# Tuning a minibinder against a GNAT family acetyltransferase

The target is an acetyltransferase (GNAT) family protein.

Target sequence: MTYGVRWAHSDEASSVADLLSAFHREFDAPTPEHAVLTDRVTQLLRQDTTWALVAGKPACALALVTVRTNVWHPGGVALLDELYVAPDRRGQGIGSAMMTELARRVRAEGIGLLEVNVDEPDVDAIRFYERHCFLASEPGSSDRAFYLWQEFCAGRMRP

Starting binder: MTLEELLEKYNVEYEILASKFRDGELYLNVAFVNIDTDDAMAFILYAEDGELIVEEFPINYEDASEEEKEEYRDVAIDLYEETLAEQ

Predicted structure:
């Protein structure tokens, strides 16, 4: 079986936006209008630091990745921002195929670290990432790091 | 079949994409990548409840026969065992 795993370009931004919208609807999360989201995805995919990986024909799965500079990793650090597989396509190895292709690219680009944030109650996701060799703590320690955030009120816009 | 024989037979290279050894347990992600096409047969291997679990997922790799899959799997298991022994 082939999963049709491929890197999406900016002219595929509408398909990527469809998948992001489907992901948010599954969790009743607010989502921008499709045209707005497509425009944002288009601009992001024109940058070398945003990657979109899709799977399926038609596309039914998406991984969205941001690469940042980092003082400890000269080749950069990749963050998996979104990983989504349409509900009727889960359990078929599509997520694993995408994660493996992502790992291949991360290595080929000389990126030293691949990160993901996972909610603690989501034991299935934690187990999935563990199978893909992710660590939740430093070797020799059981201490975990926390993802903490702070939102700032909208009142100014930056370009 | 040995690793070298597999690599020659299918015109592939292999790459240990990631490994994790924690609490006496090894997790291994290995891909066998076709030199000409960049298509891959990939595996995740780990121990669960005393058994070795082998998950196989082709990446744009079409129509592998059951014999072909079995040969890759056997070599992936050999790589896992060698890596574990080096811990």
């Amino acid at each position: 079986m082939t999963y049709g795993v491929r890197w999406a370009h900016s002219d595929e931004a509408s398909s990527v936006a469809d998948l992001l919208s489907a992901f948010h609807r599954e969790f009743d999360a607010p989502t921008p209008e499709h045209a707005v989201l497509t425009d944002r995805v288009t601009q992001l995919l024109r940058q070398d630091t945003t990657w979109a990986l899709v799977a399926g024909k038609p596309a039914c799965a998406l991984a969205l990745v941001t690469v940042r500079t980092n003082v400890w990793h000269p080749g950069g650090v990749a963050l998996l921002d979104e990983l989504y597989v349409a509900p009727d396509r889960r359990g078929q190895g599509i997520g694993s195929a995408m994660m493996t292709e992502l790992a291949r690219r991360v290595r080929a680009e000389g990126i030293g670290l691949l990160e993901v944030n996972v909610d603690e109650p989501d034991v299935d996701a934690i187990r999935f990432y563990e199978r893909h060799c992710f660590l939740a703590s430093e070797p020799g320690s059981s201490d975990r790091a926390f993802y903490l955030w702070q939102e700032f009120c909208a009142g100014r816009m930056r370009p | 079949m040995t690793l070298e024989e597999l690599l020659e037979k299918y015109n592939v290279e292999y790459e240990i994409l990631a490994s994790k050894f924690r609490d006496g347990e090894l997790y291994l992600n290995v891909a066998f990548v076709n030199i000409d096409t960049d298509d891959a047969m990939a595996f995740i291997l780990y121990a669960e409840d005393g058994e070795l679990i082998v998950e196989e997922f082709p990446i744009n790799y079409e129509d592998a026969s059951e014999e072909e899959k079995e040969e890759y799997r056997d070599v992936a298991i050999d790589l896992y065992e060698e890596t574990l022994a080096e811990q």

All structures here, and the effect of every sequence change, were computed rather than measured.

## The binder's third strand and the loop after its first

The first trial, F43Y, gave a variant predicted to bind the target better than the starting design. Position 43, in the binder's third strand, made no steady target contact as either phenylalanine or tyrosine. Elsewhere, the binder's I59 lost its packing against the target's A97. These contacts do not explain the gain, although the added hydroxyl may have acted within the binder itself. This variant became the parent, the design on which the next mutations were made.

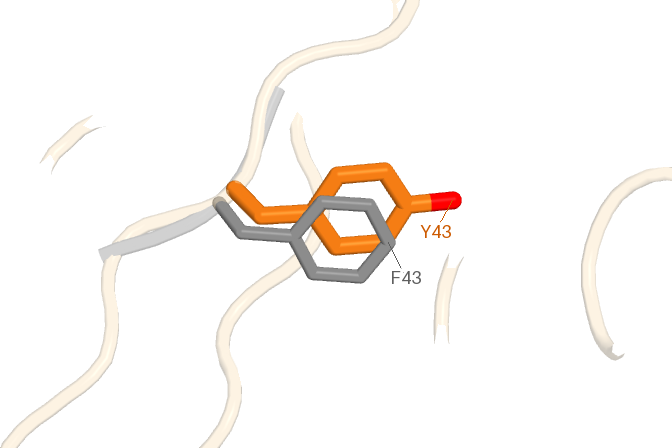
F43Y, with no target residue near enough to draw; in the close-ups, the old side chain is gray, the new one orange and target residues blue. In every panel, a dashed line is a polar contact in that particular model; the text counts only contacts that most of the models share.

F21Y yielded a binder predicted to grip the target less firmly than the parent. This was the same chemical change, now in the loop after the first strand, and again neither side chain had a steady contact with the target. The interface offered no clear reason for the decline. F21 was kept.

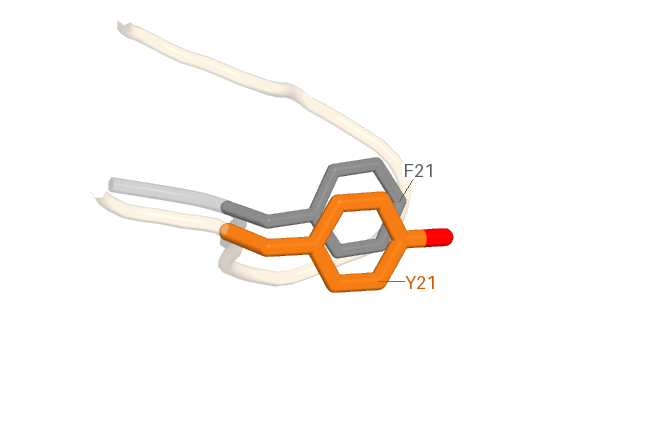
F21Y, with no target residue close enough to be shown.

## Binder positions 59 and 27, facing the target's helices

For I59Y, predicted affinity was far lower than the parent's. The binder's I59, in the fourth strand, had packed against T100 and E101 on a target helix, whereas the tyrosine variant could not be placed on the target with confidence. Isoleucine is compact and well suited to a strand, and a long aromatic side chain probably did not fit the same space. The mutation was dropped.

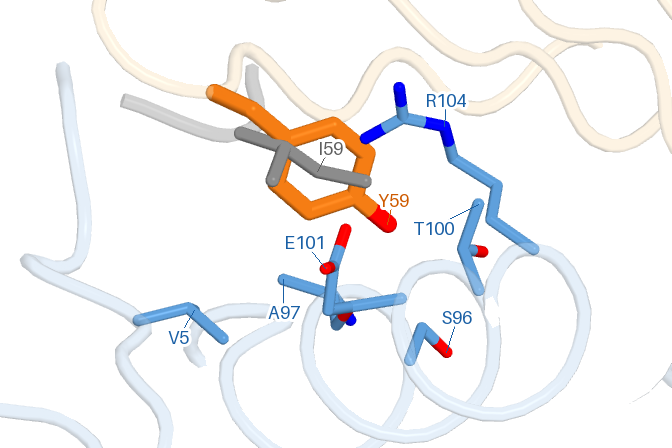
I59Y laid onto the parent's pose, with target residues V5, S96, A97, T100, E101 and R104.

One would expect the Y27H/I59E variant to bind much more weakly than the parent. In the parent, the binder's loop residue Y27 lay against the target's E130 and R131, while I59 rested on T100 and E101. The double mutant had no reliable pose. Histidine offers a smaller ring for packing, and glutamate at 59 would put a negative charge near the target's E101. Either or both could have been responsible, and neither was kept.

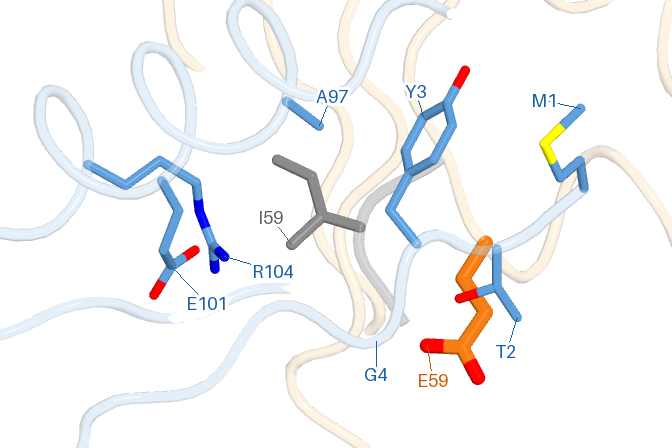
I59E laid onto the parent's pose, near the target's M1, T2, Y3, G4, A97, E101 and R104.

The model estimated that Y27K alone greatly diminished binding. The tyrosine's packing on the target's E130 and R131 gave way to a complex too uncertain to interpret. Although lysine might in principle pair with E130, it would also bring a positive charge close to R131, and it has no flat face to lay against those long side chains. The parent kept Y27.

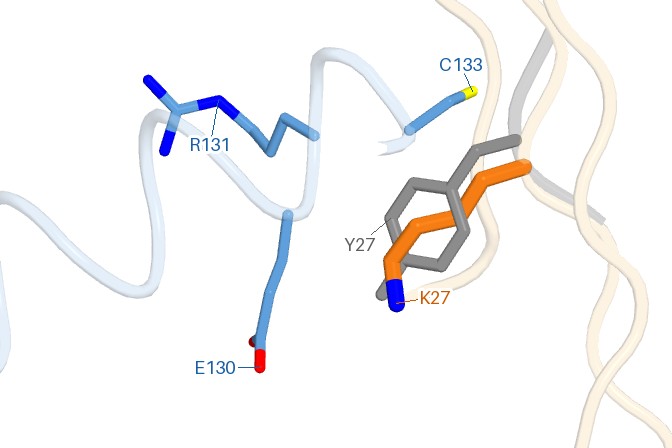
Y27K beside the target's E130, R131 and C133.

## The binder loop beside the target's C133 and L135

In the prediction, S19A/K20R engaged the target less strongly than the parent did. Binder position 19 only grazed the target's C133, as serine or alanine. K20 had packed on C133 and L135 and made hydrogen bonds to the backbone of the target's E130 and F134. Arginine retained the packing and the bond to F134, but not the bond to E130. That loss may have mattered, though the two mutations were not tested separately. Both were discarded.

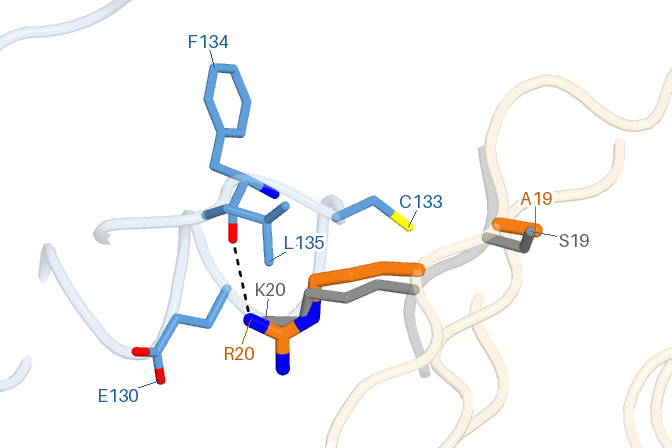
S19A/K20R with the target's E130, C133, F134 and L135.

K20P/A47V was predicted to be a better binder than the parent. Proline kept the packing on the target's C133 and L135 while giving up all of the lysine's hydrogen bonds, so those bonds were evidently dispensable in this variant. Position 47, in the third strand, had no steady target contact before or after. The binder's E15 gained a salt bridge to the target's R104, and the binder's R22 gained packing on L135 while losing a hydrogen bond to S137.

Proline may have stiffened the loop while still offering a nonpolar surface, and valine generally favors strands, but the credit cannot be divided between them. The pair was carried forward.

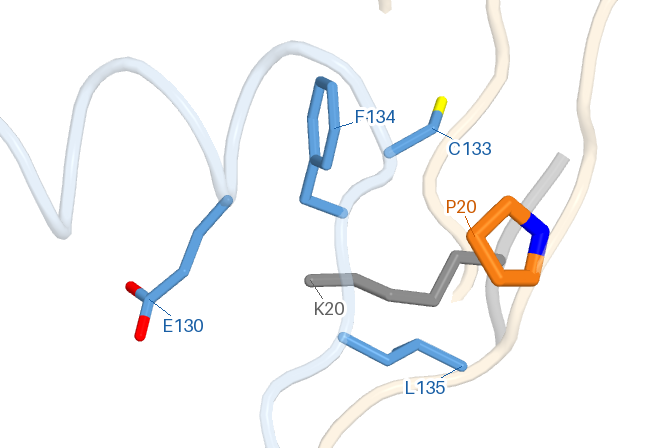
K20P next to the target's E130, C133, F134 and L135.

## Around the target's R104 and R107

E15R produced a binder expected to hold the target far less firmly than the parent. In the binder's first strand, E15 had formed salt bridges with the target's R104 and R107. Arginine made no steady contact there, and the binder's F57 also lost its packing on the target's A97. The likely cause was the charge reversal, which removed an attraction and set a positive side chain before a positive patch. E15 stayed.

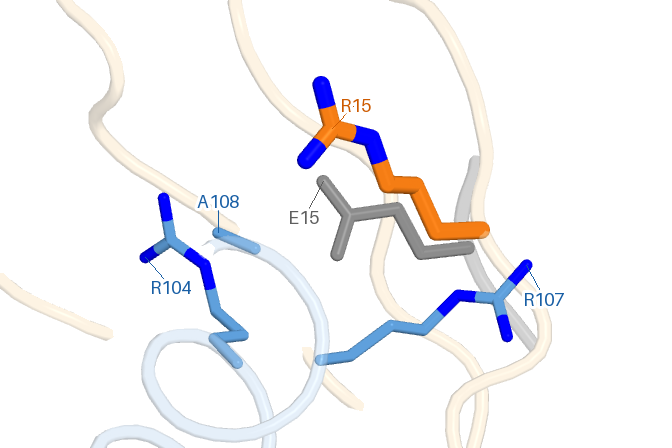
E15R with the target's R104, R107 and A108.

With V33T, computed affinity was higher than the parent's. The binder's V33, in the second strand, had packed against the target's R104, which threonine only brushed. Meanwhile, the binder's E15 lost its salt bridge to R104 but gained packing on R107, and the binder's L17 gained packing on A103 and R107. Threonine keeps valine's branched shape while replacing a methyl group with a hydroxyl. The benefit may have come from letting the first strand settle against the target helix. This variant became the parent.

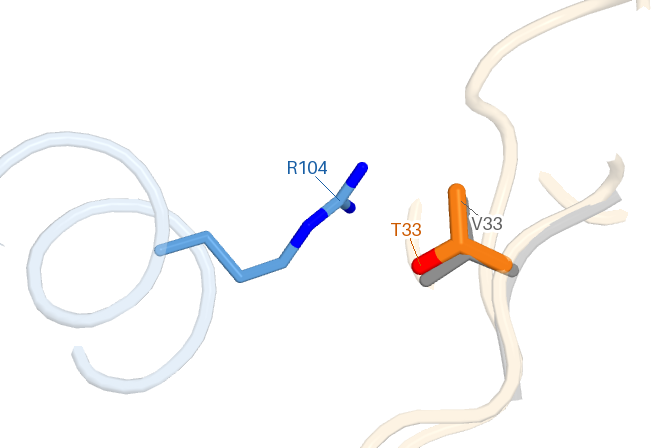
V33T and the target's R104.

## Near the target's T100 and N-terminus

A42G/E62N would be expected to bind more tightly than the parent. The binder's A42, in the third strand, had packed on the target's T100, and glycine gave up that contact. Binder loop position 62 packed on the target's T2 as either glutamate or asparagine. The binder's P58 gained a backbone hydrogen bond to the target's Y3. Removing a methyl group or a negative charge may have let the fourth strand sit better along the target's N-terminal segment, but neither mutation was tried alone. Both were kept.

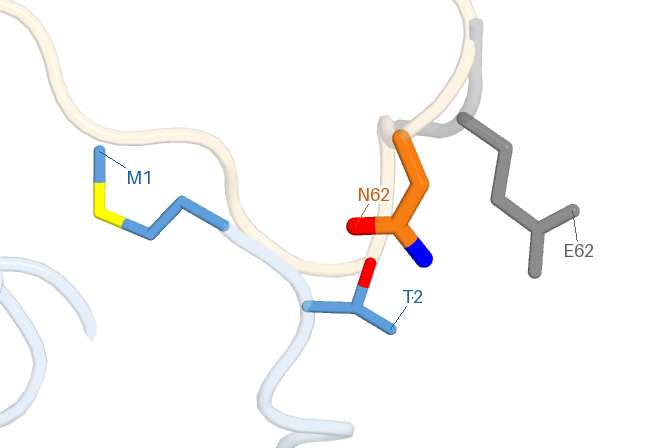
E62N beside the target's M1 and T2.

## The binder loop facing the target's L135 to S141

By the model's estimate, R22K weakened binding. The binder's R22 had packed on the target's L135 and P139 and donated a hydrogen bond to the backbone of S137. Lysine made hydrogen bonds to S137 and the backbone of S141, but lost the packing.

The change also spread through the binder. L17 and S19 gained packing on the target's C133, and N29 gained a hydrogen bond to the backbone of R131, while E15 stopped packing on R107 and L17 left A103 and R104. Since the charge was unchanged, arginine's reach and broad, flat tip were probably what suited this loop. R22 was retained.

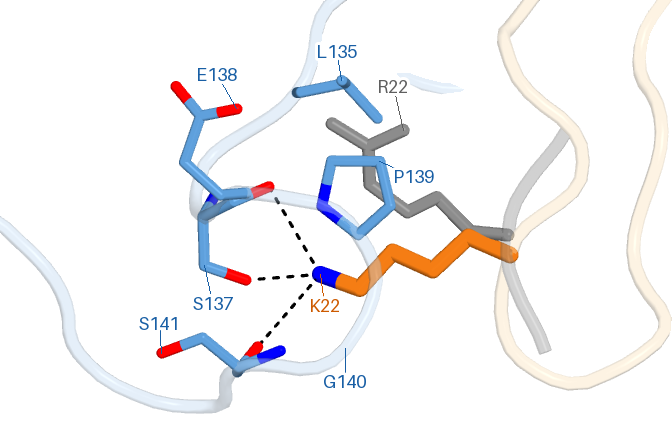
R22K along the target's L135, S137, E138, P139, G140 and S141.

The F21Y/D78E variant was predicted to engage the target about as strongly as the parent did. Y21 now made marginal contact with the target's L135, while position 78, in the binder's second helix, had no steady target contact in either form. The binder's R22 gained packing and a salt bridge with the target's E130, but left P139 and came near the like-charged R127. The binder's P58 lost its hydrogen bond to Y3.

These gains and losses may have canceled. F21Y alone had fared worse earlier, but on a different parent, so the result did not show that D78E compensated for it. The parent was unchanged.

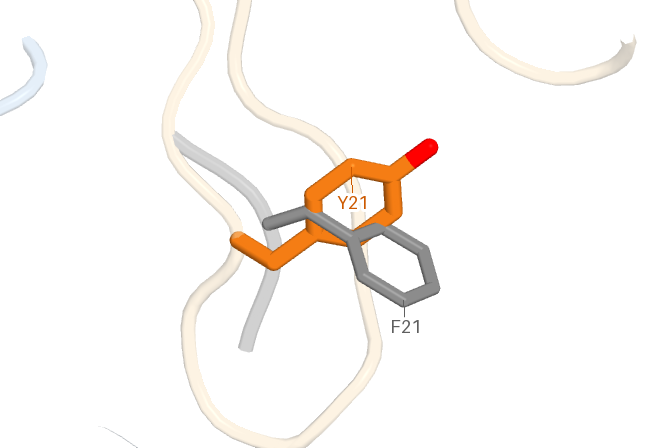
F21Y, with no target residue within drawing range.

## The binder's first and second strands

E15N was modeled as a far worse binder than the parent. The binder's E15 had both packed against the target's R107 and formed a salt bridge with it, whereas the asparagine variant had no dependable pose. Asparagine is shorter and uncharged. Together with E15R, this suggested that avoiding repulsion was not enough and that the site favored glutamate's negative charge, perhaps along with its length. The mutation was not kept.

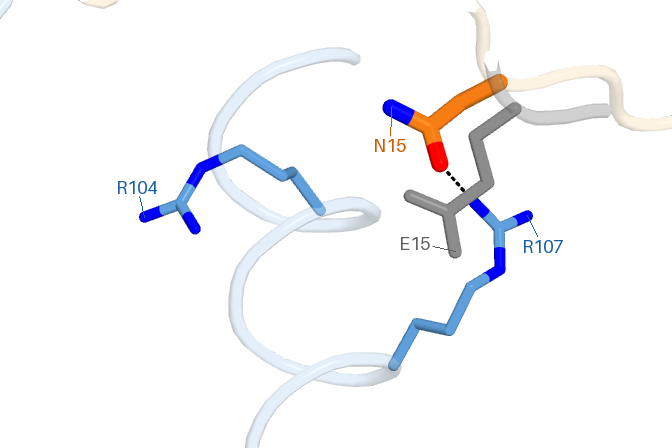
E15N near the target's R104 and R107.

L17M/Y27F gave a binder predicted to grip the target much less firmly than the parent. The binder's L17 had packed on the target's A103, R104 and R107. Y27, besides lying against E130 and R131, had a hydrogen bond to the target's R127 in this parent. No convincing complex emerged for the variant. Methionine trades leucine's branched shape for a flexible chain, and phenylalanine lacks the hydroxyl for that hydrogen bond. Both changes look mild, and which mattered more is unknown. Neither was carried forward.

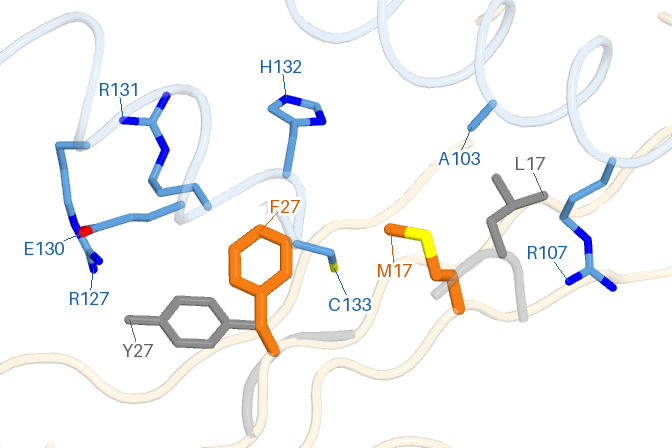
L17M/Y27F laid onto the parent's pose, with the target's A103, R107, R127, E130, R131, H132 and C133.

For N29Y, predicted affinity fell far below the parent's. The binder's N29, in the second strand, had made a hydrogen bond to the target's T100, and with tyrosine the binding position became uncertain. A bulky ring probably could not fit where the small amide had sat, or reproduce its bond. N29 was kept.

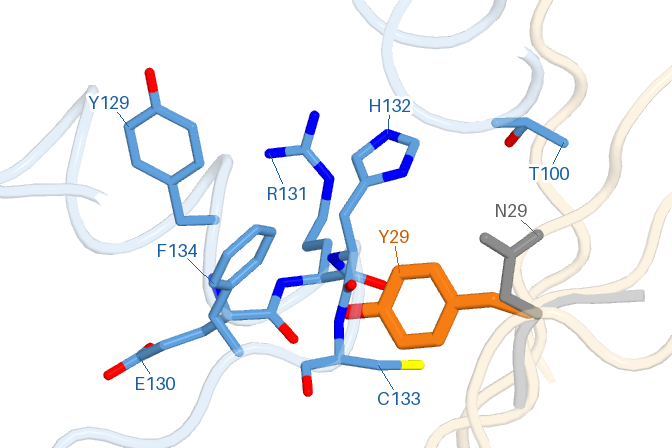
N29Y laid onto the parent's pose, among the target's T100, Y129, E130, R131, H132, C133 and F134.

## What this target wants from a binder

The best design overall carried K20P/V33T/A42G/F43Y/A47V/E62N. It was predicted to bind far better than the starting design, with a confidently modeled interface.

Final binder: MTLEELLEKYNVEYEILASPFRDGELYLNVAFTNIDTDDAMGYILYVEDGELIVEEFPINYNDASEEEKEEYRDVAIDLYEETLAEQ

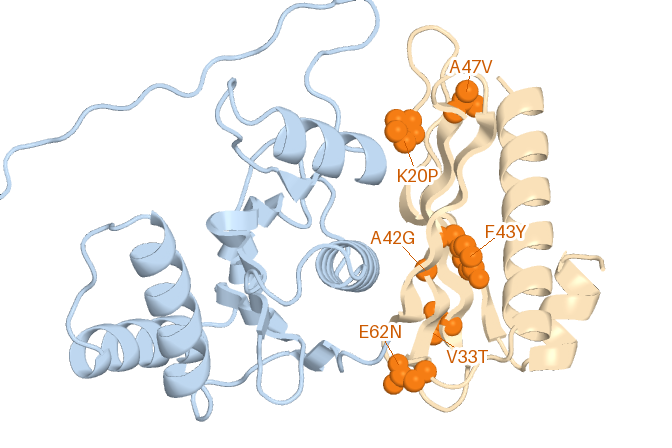
The final complex, with the target pale blue, the binder pale orange and side chains that differ from the start as orange spheres.

The predictions favor acidic side chains opposite the target's arginines. The clearest case is the binder's E15 at R107. In the final model, the binder's D38, E48 and E55 also paired with R104, R127 and R131 respectively, though they were never mutated.

Between these charges, the predictions favor closely fitting side chains: isoleucine at binder position 59 against the target's A97, T100 and E101, a small hydrogen-bonding asparagine at 29 by T100, and tyrosine at 27 against R127, E130 and R131. Leucine at 17, on A103, R104 and R107, is worth keeping, although it was changed only as part of a pair. Threonine is preferred to valine at 33.

At the edges, the favored design has arginine at binder position 22 along the target's L135 to P139, proline at 20 on C133 and L135, and the backbone of P58 bonded to the target's Y3. P20 came with V47, and G42 with N62, so those are supported only as pairs. Y43 helped without a steady target contact.

The predictions argue against a positive charge or a short neutral amide at binder position 15, bulky aromatic rings at 29 or 59, and lysine at 22 or 27.